The target was a putative nickel-responsive regulator. Its binding site was a largely nonpolar face of beta strands, with polar and loop residues alongside.

Target sequence: MQHDSELSRIGISLPKNLLDKFDGIIGARGYSSRSEGIRDAIRSYITYYQWMSDVKGERQGVITMVYDHDQRGLLQTITDIQHEYIKTIQASMHAHLSHDQCLEVILLRGDGTELKKIAERLMSQKGVESVKLTTIPLGNEEEVD

Starting design, a helical minibinder of 71 residues: RTRLELYMELAAEAFATVVQYVEPDQAFEVFSDLAEVNLGGDKELLEKIIEYLEEARERFDRIRAEEERRQ

The binder's first helix lay across target residues Gln60, Val62, Thr64, Val66, Lys132, Thr134 and Ile136, while its second covered Ala91, Met93, Val105 and Leu107. All structures were computed, and whether a swap strengthened, weakened or maintained binding was likewise predicted rather than measured. Each mutant was made from, and compared with, the best design so far, and every swap was in the binder.

The first mutant, p.Gln20Glu in helix 1, ranked better than the start and was carried forward. Neither the glutamine nor the glutamate kept steady contact with the target. The swap added a negative charge, but the contacts did not explain the gain.

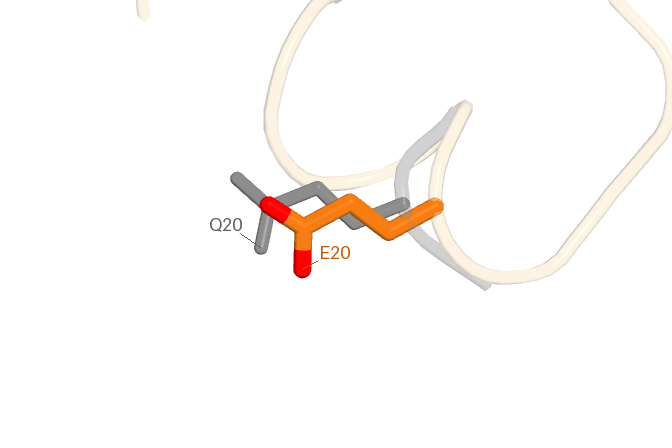
Close-up of p.Gln20Glu, with the old side chain gray and the new one orange; target residues are blue in close-ups, but none is near enough to appear here. These views use one predicted model apiece and draw its polar contacts as dashes; a bond that most other predictions lack is treated as absent in the text.

In helix 2, p.Val30Ile ranked far better and became the best design so far. Valine and isoleucine both rested against the target's Met93 and Val105. Isoleucine keeps valine's branched shape and adds a carbon, so it probably filled this hydrophobic patch more snugly. It also tends to suit a helix better.

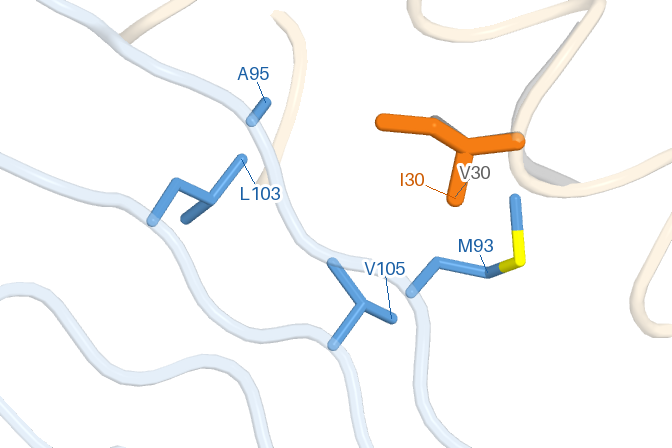
The p.Val30Ile swap beside target Met93, Ala95, Leu103 and Val105.

The mutant p.Asn38Ala, also in helix 2, ranked better and was kept along with Glu20 and Ile30. Both residues touched target Leu107, a greasy neighbour that plausibly suited a methyl group more than a polar amide. Elsewhere, binder Tyr7 gained a hydrogen bond to target Gln60, binder Val37 reached target Gln90, and binder Glu13 replaced Thr17 in lying against target Lys132.

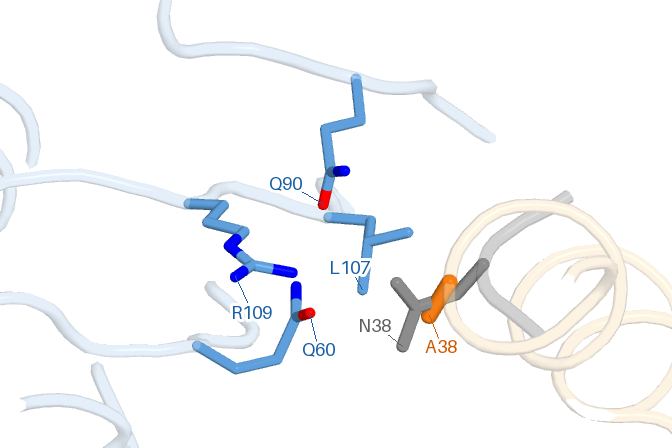
The p.Asn38Ala swap with target Gln60, Gln90, Leu107 and Arg109.

With p.Leu10Ala in helix 1, the design ranked worse, and the swap was dropped. Leucine had nestled among the target's Gln60, Val62, Thr134 and Ile136, whereas alanine only grazed Thr134 and Ile136. Binder Ala14 and Leu34 lost touch with target Val62 and Ala91 respectively, and the Tyr7 hydrogen bond disappeared. The short side chain probably left a hollow in the interface.

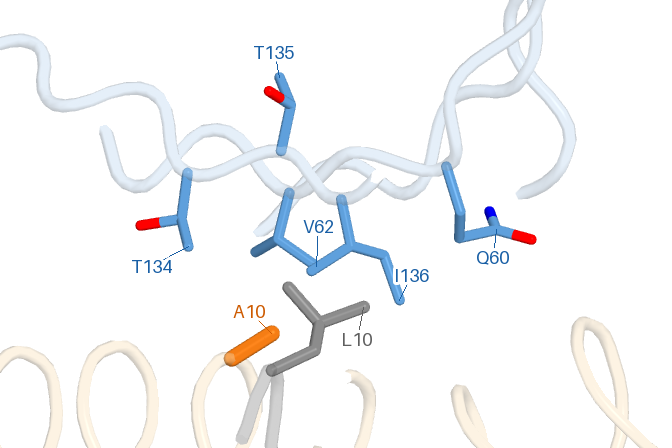
The p.Leu10Ala swap among target Gln60, Val62, Thr134, Thr135 and Ile136.

A charge reversal in helix 3, p.Lys48Glu, left the ranking about the same and was not kept. Neither side chain engaged the target steadily, which fit the lack of effect, although binder Glu13 no longer leaned on target Lys132.

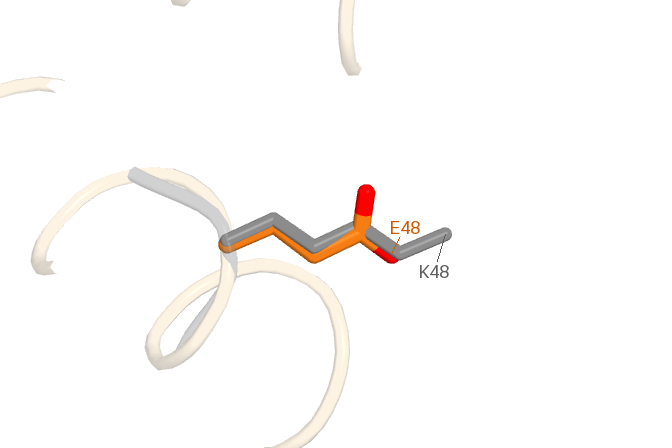
The p.Lys48Glu swap, with no target residue close enough to draw.

The mutant p.Leu10Trp ranked worse and was set aside. Tryptophan retained leucine's partners, added target Gly61, Leu107 and Thr135, and formed a hydrogen bond to the backbone of target Thr134. However, binder Tyr7 came away from target Gln60, and binder Ala14 from target Val62. The bulky ring may have made its own contacts at its neighbours' expense, a reminder that touching more of a target need not mean fitting it better.

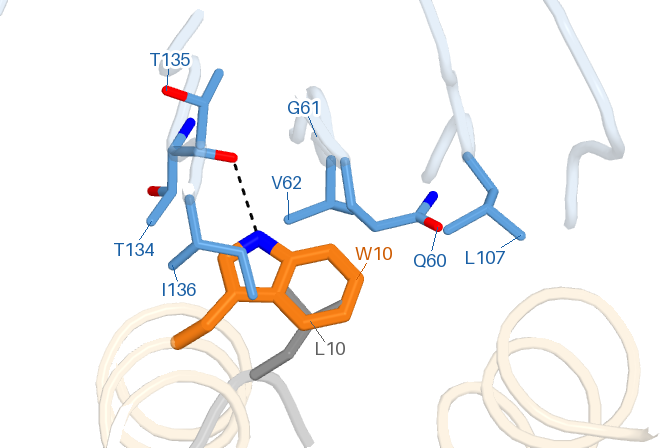
The p.Leu10Trp swap among target Gln60, Gly61, Val62, Leu107, Thr134, Thr135 and Ile136.

One turn earlier in helix 1, p.Leu6Val ranked far worse and was discarded. Leucine had spanned target Ile136 and Pro137, but valine reached only Ile136. Binder Tyr7 also lost Ile136, and binder Glu13 lost its contact and salt bridge with target Lys132, while binder Glu9 and Thr17 picked up Ile136 and Lys132 respectively. Valine is shorter and branches next to the backbone, so reduced reach and a poorer fit to the helix were both plausible causes.

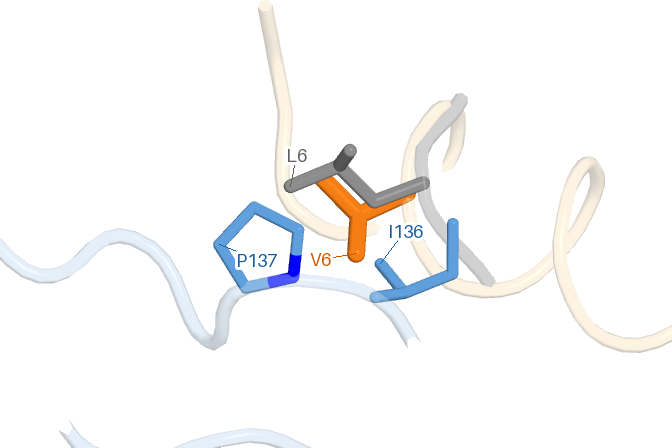
The p.Leu6Val swap beside target Ile136 and Pro137.

At the same position, p.Leu6Phe ranked about level with the best design so far, and leucine stayed. Phenylalanine covered both Ile136 and Pro137 of the target, as leucine did. Together with the valine result, this suggested that the position needed a hydrophobic side chain long enough to reach the proline, whether aromatic or aliphatic.

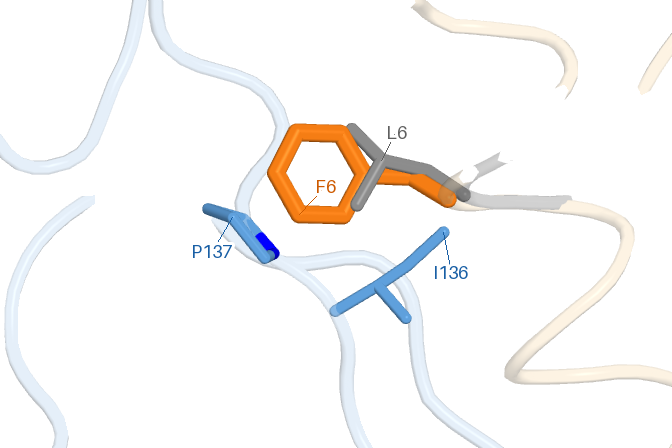
The p.Leu6Phe swap beside target Ile136 and Pro137.

The ranking hardly moved with p.Leu34Phe in helix 2, which was not adopted. The ring kept leucine's contacts with target Ala91, Met93 and Val105 and extended to Ser92, Ile106 and Leu107. Binder Val18, Tyr21 and Phe31 gained contacts too, but Asp33, Val37 and Ala38 parted from target Met93, Ala91 and Leu107 respectively. Gains and losses may have cancelled.

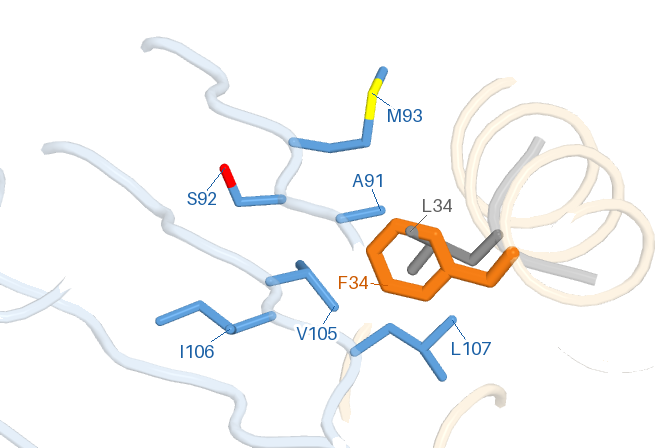
The p.Leu34Phe swap with target Ala91, Ser92, Met93, Val105, Ile106 and Leu107.

The helix 2 mutant p.Phe31Ile ranked about the same and was not retained. Phenylalanine had rested on target Val105, which isoleucine only brushed. Binder Val18 now met Val105, perhaps compensating, while binder Glu13 and Val37 eased away from target Lys132 and Gln90. The ring at position 31 appeared dispensable.

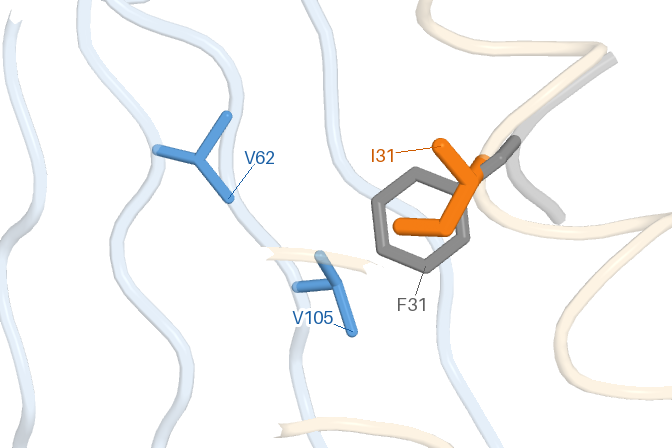
The p.Phe31Ile swap near target Val62 and Val105.

Back in helix 1, p.Glu13Arg made no real difference to the ranking, so glutamate remained. Glutamate had touched target Thr134 and Lys132, forming a salt bridge with the lysine. Arginine kept only Thr134, and binder Thr17 settled against Lys132. Salt bridges open to water often contribute little, which could explain why reversing the charge was tolerated.

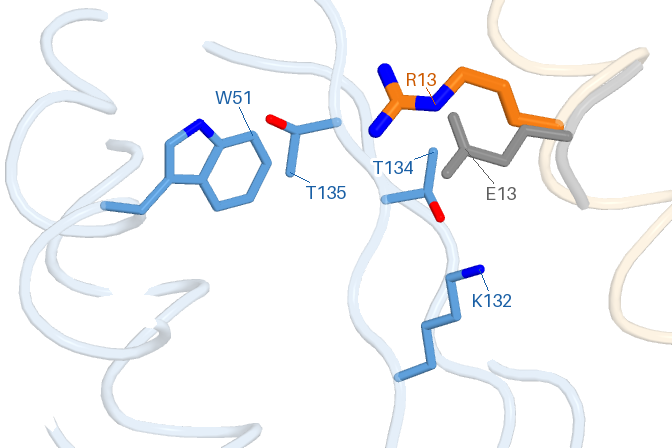
The p.Glu13Arg swap with target Trp51, Lys132, Thr134 and Thr135.

The swap p.Val37Thr in helix 2 ranked on a par with the best design so far and was left behind. Valine had contacted target Gln90, Ala91 and Leu107, and threonine held all but Ala91. Threonine has nearly the same shape, with a hydroxyl replacing a methyl, and this partly polar spot seemed to accept either.

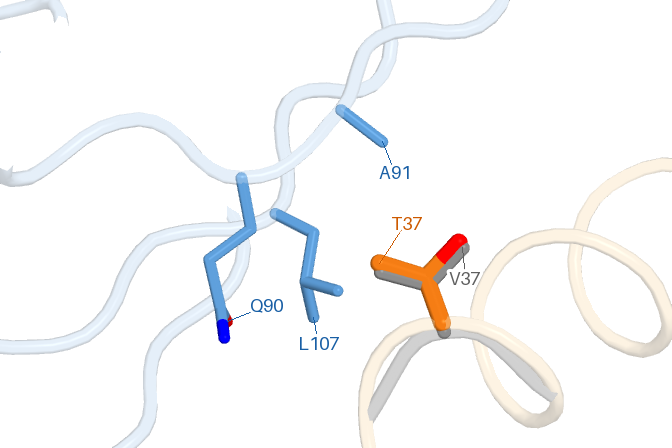
The p.Val37Thr swap beside target Gln90, Ala91 and Leu107.

For p.Ala12Tyr in helix 1, the ranking was essentially unchanged, and alanine stayed. Neither residue made lasting contact with the target, so the added bulk probably lay outside the interface. Binder Val18 gained target Thr64 and binder Glu13 stopped resting on target Lys132, with no evident net effect.

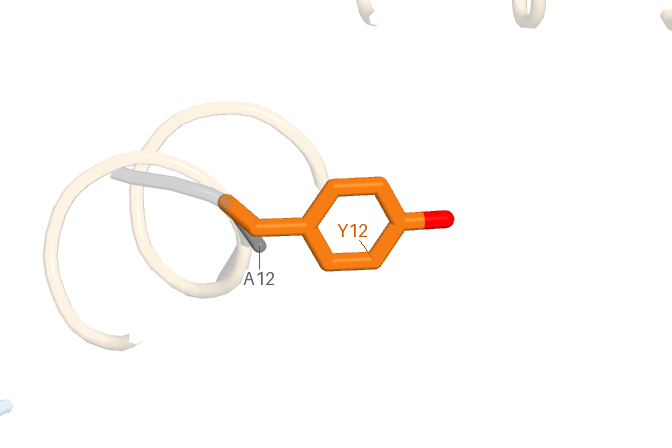
The p.Ala12Tyr swap, with no target residue within drawing range.

In the loop after helix 1, p.Glu23Pro ranked much the same and was not taken forward. Neither glutamate nor proline had a steady partner on the target. Proline can stiffen a loop, but any such effect did not show in the ranking.

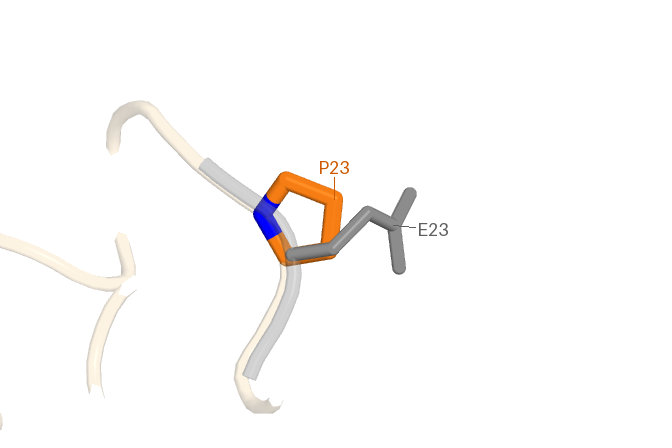
The p.Glu23Pro swap, with no target residue near enough to show.

The mutant p.Leu10Tyr ranked far worse and was rejected. Tyrosine kept leucine's partners, added target Gly61 and Thr135, and made a hydrogen bond to the Gly61 backbone. Meanwhile, binder Leu6 lost both Ile136 and Pro137 of the target, and binder Tyr7 lost its hydrogen bond to target Gln60. Like tryptophan, tyrosine seemed to displace its neighbours, and dislodging Leu6 may explain the larger penalty. With alanine apparently too small, leucine was the best fit among the residues tried here.

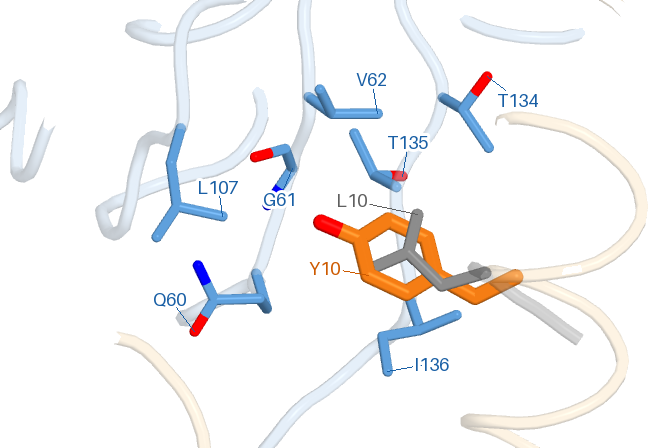
The p.Leu10Tyr swap among target Gln60, Gly61, Val62, Leu107, Thr134, Thr135 and Ile136.

With p.Glu13Leu, the design ranked about as before, and the swap was not kept. Leucine preserved the contact with target Thr134 but gave up Lys132 and the salt bridge. Negative, positive and nonpolar side chains had now fared alike here, suggesting that the charge pair added little to predicted binding.

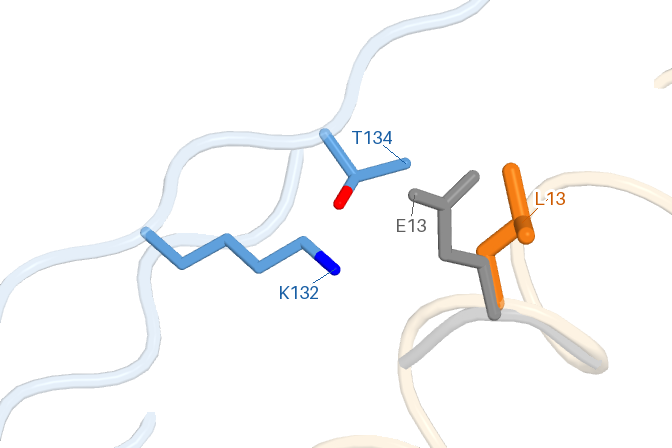
The p.Glu13Leu swap beside target Lys132 and Thr134.

The mutant p.Ala38Gly ranked roughly level, so alanine was retained. Where alanine had sat against target Leu107, glycine only skimmed Leu107 and Gln90. Binder Leu34 picked up Leu107, and binder Glu13 lost its contact and salt bridge with target Lys132. The earlier gain at position 38 may therefore have owed more to removing asparagine than to alanine's methyl group.

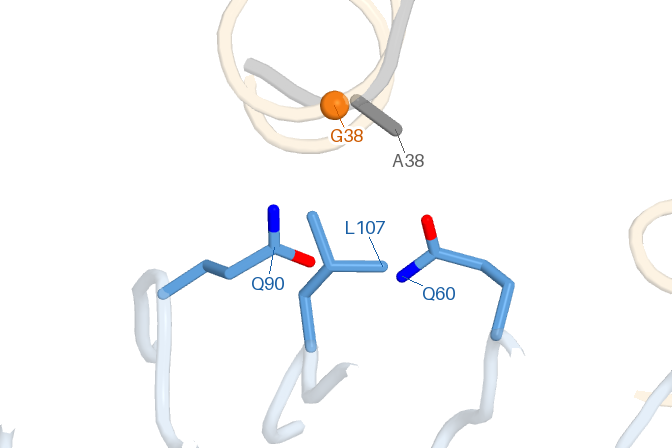
The p.Ala38Gly swap with target Gln60, Gln90 and Leu107.

Removing a hydroxyl in helix 1 with p.Tyr7Phe gave a similar ranking, and tyrosine stayed. Phenylalanine could not form the hydrogen bond to target Gln60, but its ring still lay against Gln60, Ile136 and Leu138. That bond had also vanished in every position 10 mutant, and this result suggested that its loss alone did not account for their decline.

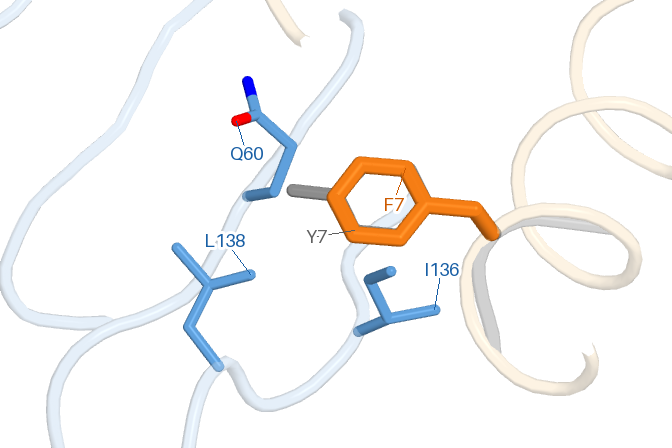
The p.Tyr7Phe swap beside target Gln60, Ile136 and Leu138.

In helix 2, p.Asp33Trp ranked neither clearly better nor worse and was not adopted. Aspartate and tryptophan each touched only target Met93. The much larger side chain found no new partner, so much of it probably faced the solvent.

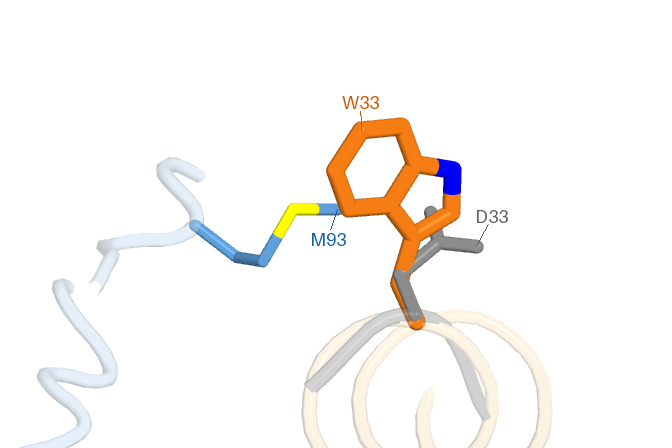
The p.Asp33Trp swap beside target Met93.

The best design overall combined p.Gln20Glu, p.Val30Ile and p.Asn38Ala. It ranked far better than the start, and its interface was predicted with confidence.

Final design: RTRLELYMELAAEAFATVVEYVEPDQAFEIFSDLAEVALGGDKELLEKIIEYLEEARERFDRIRAEEERRQ

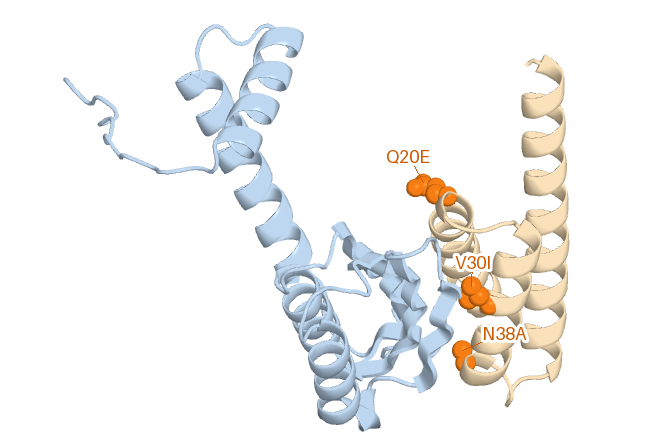
The whole final complex, with the target pale blue, the binder pale orange and the side chains that differ from the start as orange spheres.

The predictions favored a binder that covered the target's strands with well-sized hydrophobic side chains. In helix 1, that meant leucine at position 10, against target Val62, Thr134 and Ile136, and leucine or phenylalanine at position 6, reaching target Pro137. Either tyrosine or phenylalanine served at position 7. In helix 2, they favored isoleucine at position 30 against target Met93 and Val105, accepted leucine or phenylalanine at 34, and preferred a small residue at 38 near target Leu107. Glutamate at binder position 20 helped for reasons the contacts left open, while positions 12, 13, 23, 31, 33, 37 and 48 tolerated the swaps tried.

The choices to avoid in the binder were alanine or a bulky aromatic ring at position 10, valine at 6 or 30, and asparagine at 38. Predicted binding seemed to depend more on side chains fitting without disturbing their neighbours than on extra hydrogen bonds or a salt bridge.